Designing a minibinder against a bacterial oxidoreductase

The target is a bacterial oxidoreductase, possibly just one domain of it: MDAFTDQPFRGNPAGVVLMTEPRPDEWMQQVAAELKHAETAFVDVTGGEVLPLRWFTPLAEVDLCGHATLAAAHVLGGTRRFSTRSGELVCNANRDGWVEMDFPADNPLPAELPAEVLPGVAPVSVARGVSDYLVEVGTAAEVRALAPDLDAVAALPARGLIVTAPGEAEGIDFVSRCFYPAVGVPEDPVTGSAHCALAPWWAARTGRSTLVGEQASVRGGVVRVTLRDDRVGLSGRAVQVLRGVLSV

The starting binder has this sequence: SNEQFIRFVRLAIFMIKNYSSPERKKKQLDELEEIIEEYLEEIDEDDVEDRKELEELLEKVKELKKEL

Predicted starting complex, target first:
Amino acid sequence: MDAFTDQPFRGNPAGVVLMTEPRPDEWMQQVAAELKHAETAFVDVTGGEVLPLRWFTPLAEVDLCGHATLAAAHVLGGTRRFSTRSGELVCNANRDGWVEMDFPADNPLPAELPAEVLPGVAPVSVARGVSDYLVEVGTAAEVRALAPDLDAVAALPARGLIVTAPGEAEGIDFVSRCFYPAVGVPEDPVTGSAHCALAPWWAARTGRSTLVGEQASVRGGVVRVTLRDDRVGLSGRAVQVLRGVLSV
Amino acid sequence: SNEQFIRFVRLAIFMIKNYSSPERKKKQLDELEEIIEEYLEEIDEDDVEDRKELEELLEKVKELKKEL
């Protein structure tokens, strides 16, 4: 599955495994290691109204993965409730091909960023959210062209760095790039959870609560955000690039 | 600049008031209070009007904290 895109080989790739019977944790970990996606979602489709959902990297289980959840919800279709290590998640796979997930808003606050992190860049504003630094620069072209010092990003007391600017293309309200070298992801193709901060950031600056962001990585992707009270609706499309059956 | 920081603080107060959960609101207001206080310690003493405005915003943060 490629999440946050309507085109194959764009967006953020994820594995989705539909389990028709209970499987041990070791089996899920071994399957994730074999598939080698950044994350693989495992859904127990024999569950009742609330489906068990878990996420594994090739090396370990993780507590939450937004793009793999979006991919899983797309495969299943309709409205789905998931039981996860981070609580219950509700996803709506709409008939128009959009999947919406609901997350807490992250209102970033003023912060300072060491100059070595973005050499040769003059930020418009610097902020800190719960997880990431967020830096606004002047233009979408600056976002596309910049090269952070990844060692300096990894040394930040944060998960990583979001860089963003106003959108220039029709239908794109903002652009972003996200860097997580400390967790082995130099640049993430599309970061759903970063949009928990990008949504309130751009809502405050545009006066609009529904916005469309492009994450301008090499693969690229699109996230629709809707700020509702203290929540963010994160919406994206997904495309299935491979379907099969595990022999094990 | 002071103008950019003041605008950011106004937006932050508005966003915390209207778009932060009750559970997170106190922590965010505490953090914003600290950020404003630290900025006031470093502001040029000749920036009298900017200092006054930041002091008013700081009082607004403190008032919002009392309403929790």

Every structure and effect described here comes from computational prediction rather than measurement.

Is the Arg24Lys variant going to bind the target worse? Yes, far worse, by prediction. Arg24, on the binder's second helix, hydrogen-bonds to the backbone of target Ala105 and forms a salt bridge with target Asp106. With lysine, the binder has no reliable placement. Lysine keeps the charge, so arginine's longer reach or its forked, hydrogen-bonding tip may be what matters. The starting design remains the baseline, the best so far, on which each new substitution is made.

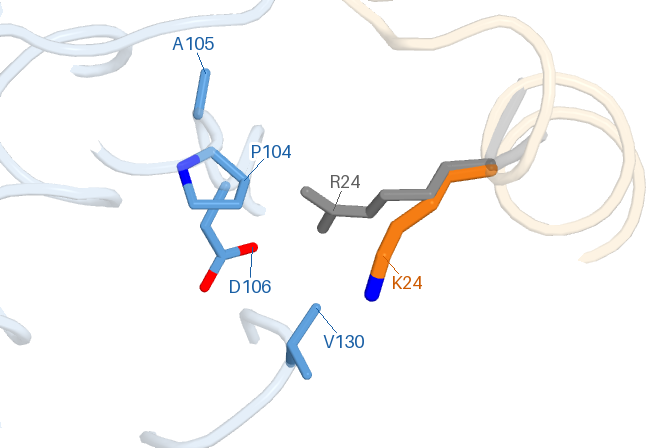
Arg24Lys overlaid on the baseline pose, with the old side chain gray, the new one orange, and target Pro104, Ala105, Asp106 and Val130 blue. The close-ups each come from a single predicted structure, whose polar contacts are dashed; the text counts only contacts that most of the models share.

Would Ile16Tyr tighten or loosen the grip on the target? It is predicted to loosen it greatly. Ile16, on the binder's first helix, only grazes target Leu109, and the variant's position is uncertain. A bulky ring may fit poorly here, though so faint a contact explains little.

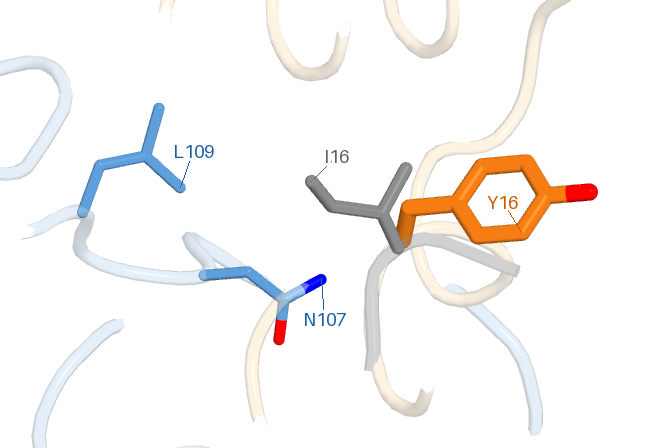
Ile16Tyr overlaid on the baseline pose, near target Asn107 and Leu109.

Is binding lower or higher after Asn18Ile? Predicted binding is much lower. Asn18, on the binder's first helix, merely brushes target Asp229, yet replacing its polar amide with a branched hydrocarbon leaves no dependable complex. The contacts do not account for this.

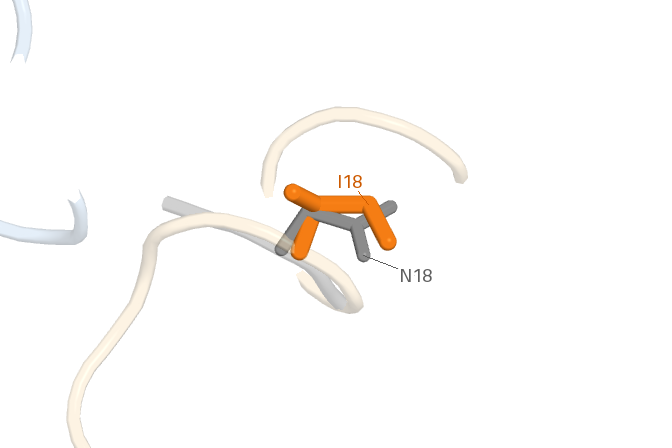
Asn18Ile overlaid on the baseline pose, with no target residue close enough to draw.

Is binding preserved, improved, or reduced following Ser20Lys? It is sharply reduced in the prediction. Ser20, in the loop between the binder's helices, hydrogen-bonds to target Asn107, whereas the lysine variant cannot be placed with confidence. In this baseline, the small hydroxyl side chain may help seat the loop.

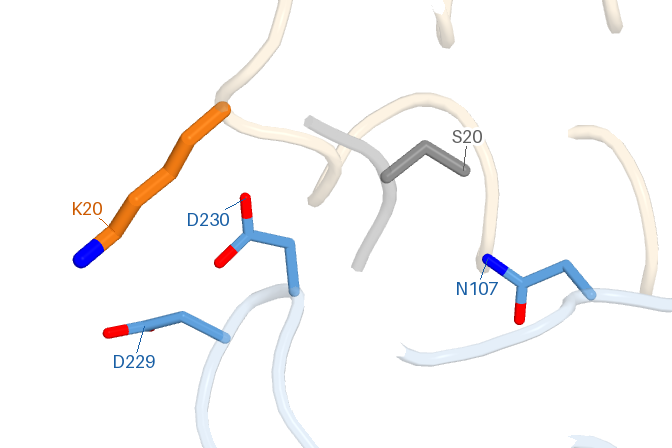
Ser20Lys overlaid on the baseline pose, near target Asn107, Asp229 and Asp230.

Does Ile16Met make this binder stickier? No, it is predicted to be far less sticky. The light touch on target Leu109 gives way to an uncertain arrangement. Since both methionine and tyrosine fare badly, isoleucine's branched shape may support the binder's own packing.

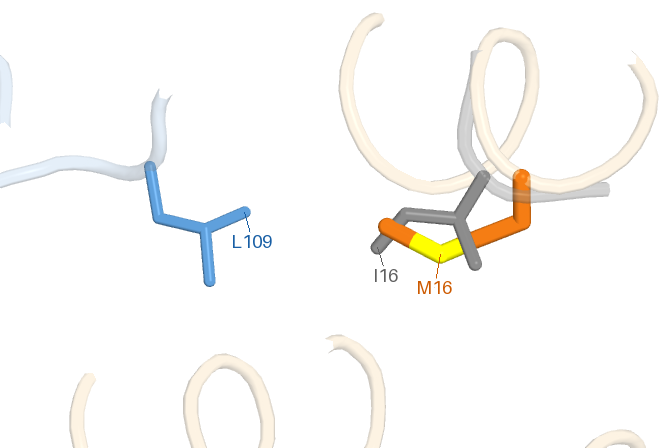
Ile16Met overlaid on the baseline pose, near target Leu109.

Is the Leu11Tyr variant going to bind worse? Yes, it is expected to bind far worse. Leu11, on the binder's first helix, rests against Arg205 in a target helix. The variant finds no convincing fit, perhaps because the rigid ring needs more room.

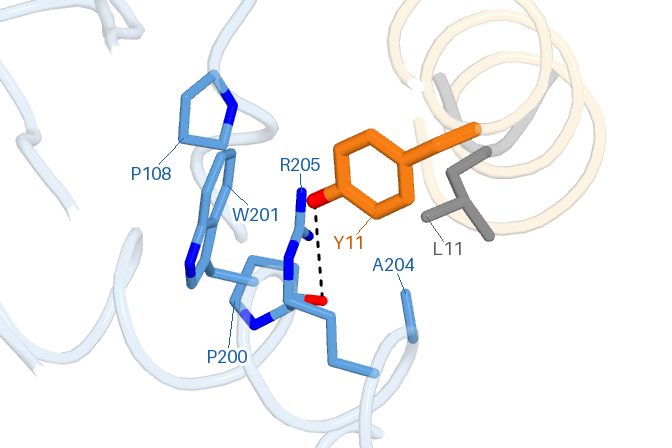
Leu11Tyr with target Pro108, Pro200, Trp201, Ala204 and Arg205.

Would Phe8Trp tighten or loosen the grip? The modelled grip loosens greatly. Phe8, on the binder's first helix, lies against target Pro108, Leu109, Pro110, Ala127 and Trp201. With tryptophan there is no trustworthy placement, suggesting that the larger ring is hard to accommodate.

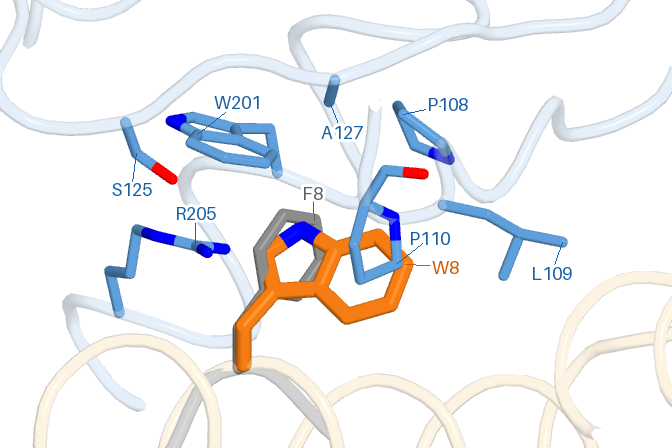
Phe8Trp overlaid on the baseline pose, near target residues including Leu109, Pro110, Ala127 and Trp201.

Is binding lower or higher after Phe8Leu? It is computed to be much lower. Leucine removes the ring that meets target Pro110, Trp201 and their neighbors, and the binder's position becomes uncertain. Being hydrophobic is apparently not enough here.

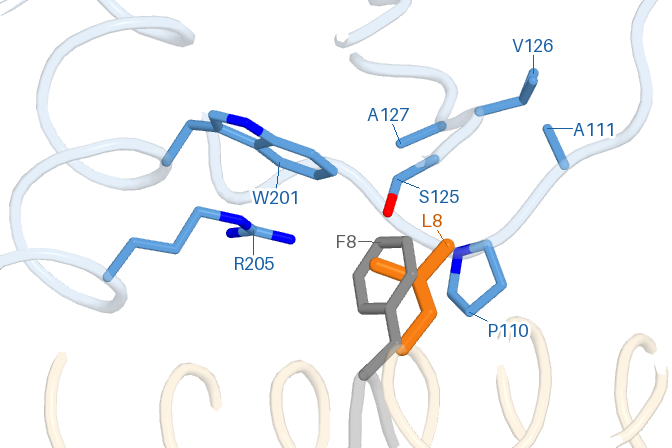
Phe8Leu among target residues including Pro110, Ser125, Ala127, Trp201 and Arg205.

Is binding preserved, improved, or reduced following Leu11Ala? Predicted binding is heavily reduced. Alanine trims away most of the side chain that meets target Arg205, and no reliable complex emerges. Together with the tyrosine result, this suggests a need for a medium-sized nonpolar residue.

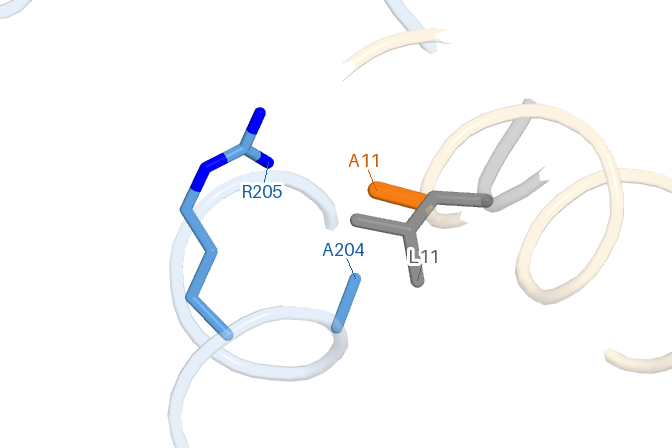
Leu11Ala with target Ala204 and Arg205.

Does Gln28Asn make the binder stickier? No, far less sticky, by prediction. Gln28, on the binder's second helix, hydrogen-bonds to the backbone of target Asn107, while the variant has no settled position. Asparagine carries the same amide on a chain one carbon shorter, so it may fail to reach.

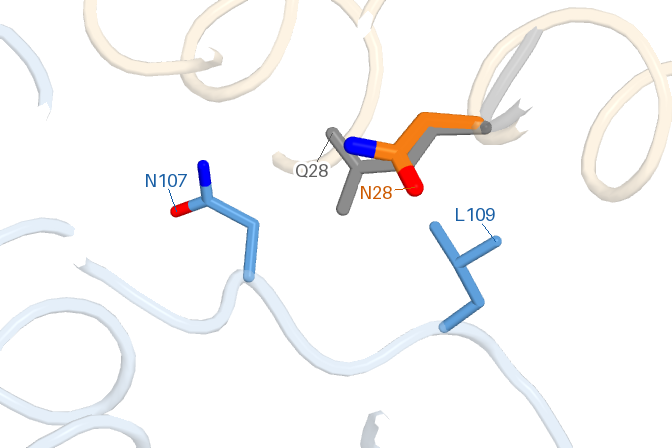
Gln28Asn overlaid on the baseline pose, near target Asn107 and Leu109.

Is the Phe8Asp variant going to bind worse? No, it is predicted to bind far better. In place of the ring's packing around target Pro110 and Trp201, the binder's Asp8 hydrogen-bonds to target Ser125 and forms a salt bridge with target Arg205. Binder Gln4 also gains contact with target Val124, although binder Arg7 now sits near the similarly charged target Arg205. A short carboxylate probably anchors the helix by pairing with polar groups as phenylalanine, tryptophan and leucine cannot. This design becomes the baseline.

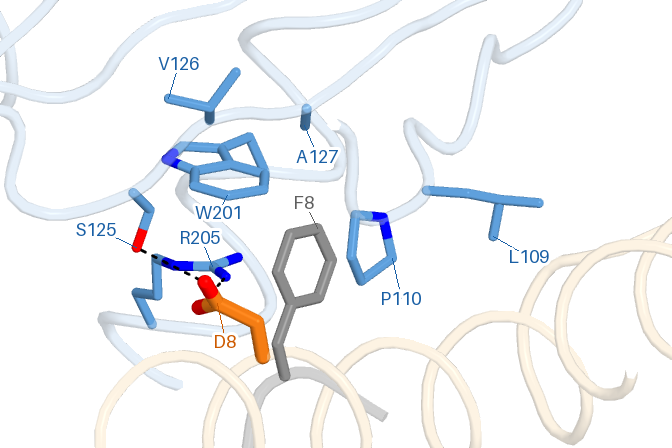
Phe8Asp among target residues including Pro110, Ser125, Trp201 and Arg205.

Would Met15Val tighten or loosen this baseline's grip? It loosens the predicted grip. Met15, on the binder's first helix, nestles against target Pro200 and Ala204. Valine meets target Asn107 and Pro200, while binder Phe14 takes up contact with target Ala204. Methionine's long, flexible chain may cover this nonpolar patch better, and valine is also less suited to helices.

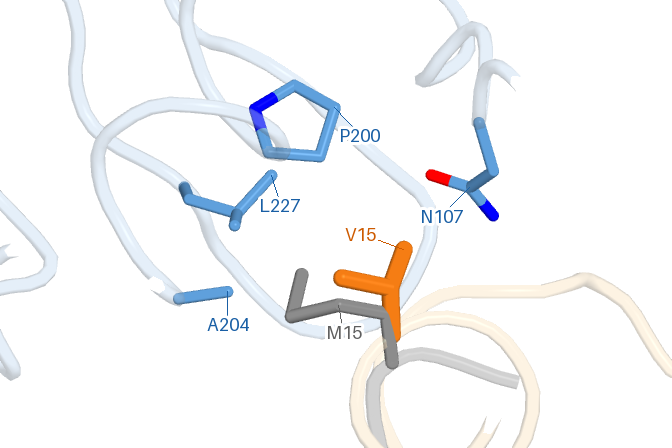
Met15Val with target Asn107, Pro200, Ala204 and Leu227.

Is binding lower or higher after Arg24Phe? Lower, as modelled. In this baseline, binder Arg24 still hydrogen-bonds to the backbone of target Ala105. Phenylalanine's ring cannot donate that bond and makes no lasting contact with the target, which plausibly explains the loss.

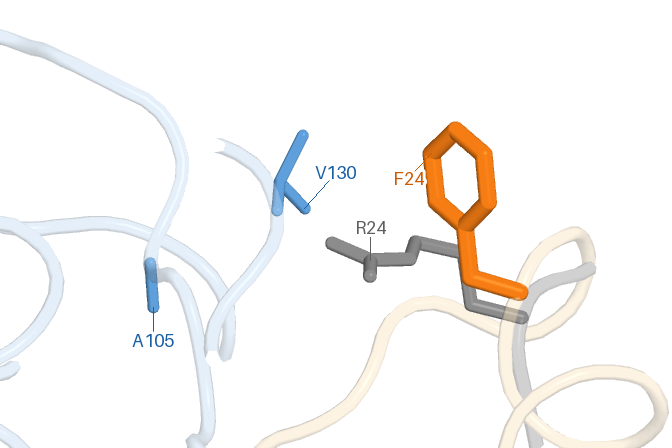
Arg24Phe with target Ala105 and Val130.

Is binding preserved, improved, or reduced following Ile35Leu? It is expected to be reduced. Ile35, on the binder's second helix, presses against target Leu109, whereas leucine only skims target Leu109 and Pro110. The side chains are isomers, so the position of the branch probably decides how closely they fit.

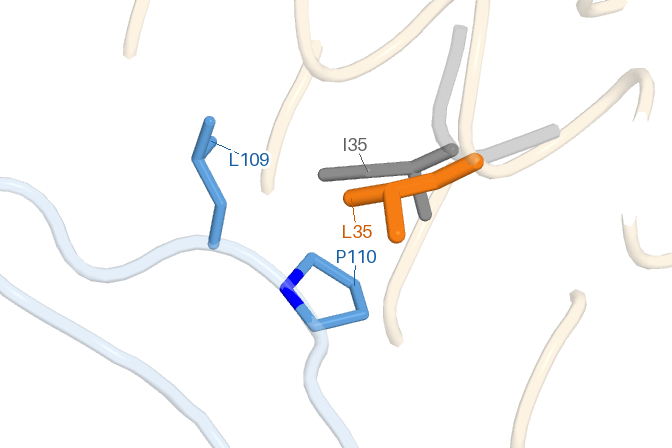
Ile35Leu with target Leu109 and Pro110.

Does Ser20Lys, now made alongside Asp8, make the binder stickier? Yes, it is predicted to be stickier. Serine's hydrogen bond to target Asn107 goes, but Lys20 lies against target Asp229 and hydrogen-bonds through its own backbone to target Asp230. Binder Met15 gains target Leu227, binder Tyr19 shifts its packing from target Leu227 and Asp229 to Asn107 and Asp230, and binder Ser21 stops packing against target Asp230.

Lysine may suit this acidic target loop, although it shows no salt bridge. The same substitution does badly in the starting design, so its value depends on Phe8Asp, perhaps through a change in how the binder sits. The baseline now carries both substitutions.

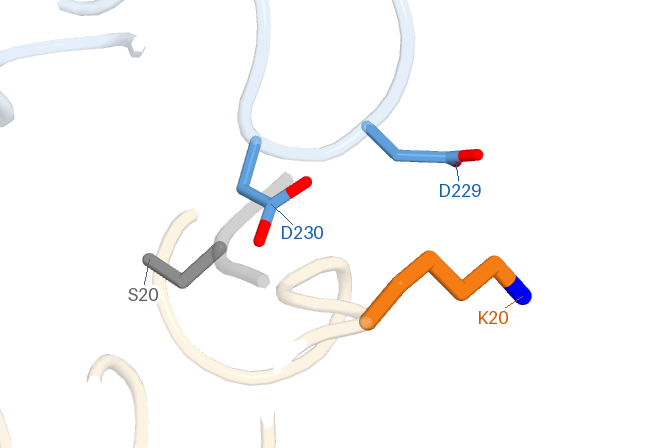
Ser20Lys with the previous binder overlaid on the new pose, near target Asp229 and Asp230.

Is the Val9Ala variant going to bind worse? No, about equally, by prediction. Either residue at this spot on the binder's first helix only brushes target Pro110. Binder Gln4 loses its hydrogen bond to target Ser125, and binder Gln28 its packing against target Leu109, at little apparent cost. The baseline keeps valine.

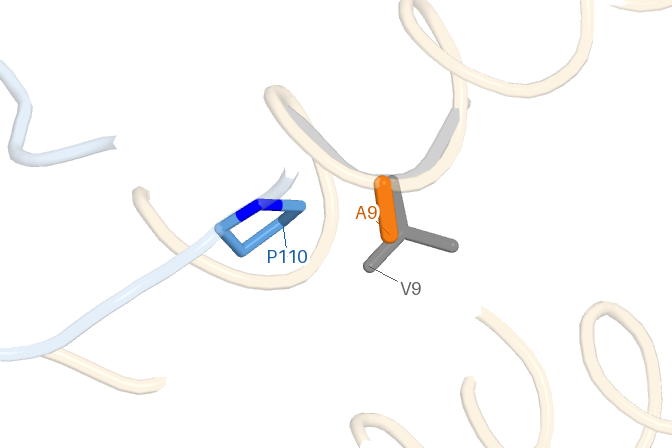
Val9Ala with target Pro110.

Would Gln28Arg tighten or loosen the grip? The computed grip loosens. Binder Gln28 now hydrogen-bonds to both the backbone and the side chain of target Asn107 and leans on target Leu109. Arginine keeps the backbone bond and the packing but loses the side-chain bond. Binder Tyr19 gains a hydrogen bond to target Asn107, while binder Met15 loses contact with it. Given the asparagine result, glutamine seems to offer both suitable length and suitable chemistry.

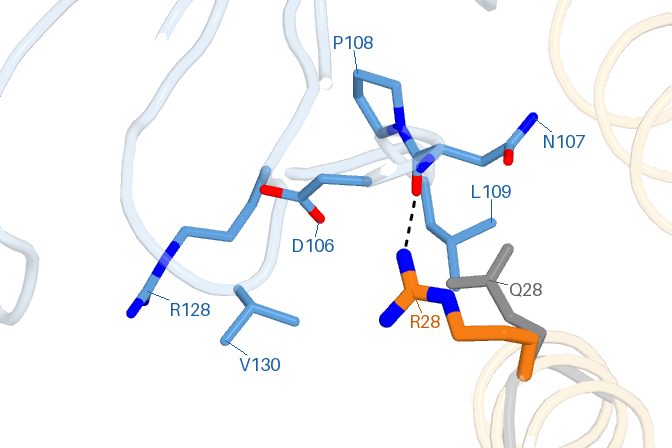
Gln28Arg among target residues including Asp106, Asn107, Leu109 and Arg128.

The best design overall carries Phe8Asp and Ser20Lys. It has a confidently modelled interface and is predicted to bind far better than the start. Its sequence is: SNEQFIRDVRLAIFMIKNYKSPERKKKQLDELEEIIEEYLEEIDEDDVEDRKELEELLEKVKELKKEL

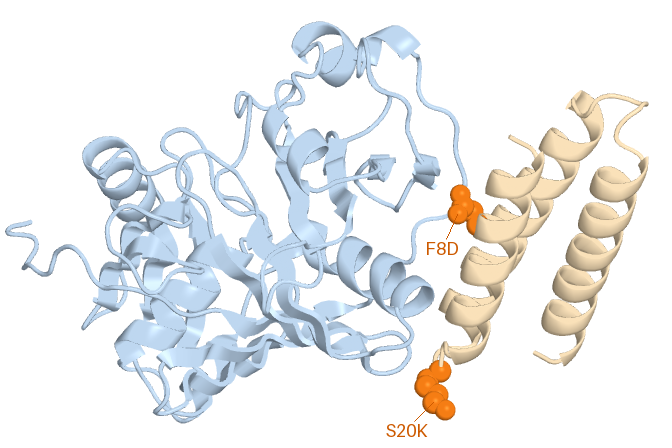
The final complex, with the target pale blue, the binder pale orange, and the Phe8Asp and Ser20Lys side chains as orange spheres.

On the binder's first helix, the predictions favor a short acidic residue at position 8, facing target Ser125 and Arg205, over the hydrophobic residues tried. They favor medium-sized, nonpolar leucine at 11 against target Ala204 and Arg205, and flexible methionine at 15 across target Asn107, Pro200, Ala204 and Leu227. In the binder's loop, lysine at 20 is preferred beside target Asp229 and Asp230, but only with Asp8 present. On the second helix, they favor arginine at 24 to bond with the backbone of target Ala105 and pair with target Asp230, glutamine at 28 to bond with target Asn107, and isoleucine at 35 against target Leu109.

Alanine is tolerated at binder position 9, but the predictions discourage assuming that other lightly touching residues, such as binder Ile16 and Asn18, are free to change. Those positions, like 11, are tested only in the starting design. The predictions also warn against treating similar side chains as interchangeable, since Arg24Lys, Gln28Asn and Ile35Leu all weaken predicted binding.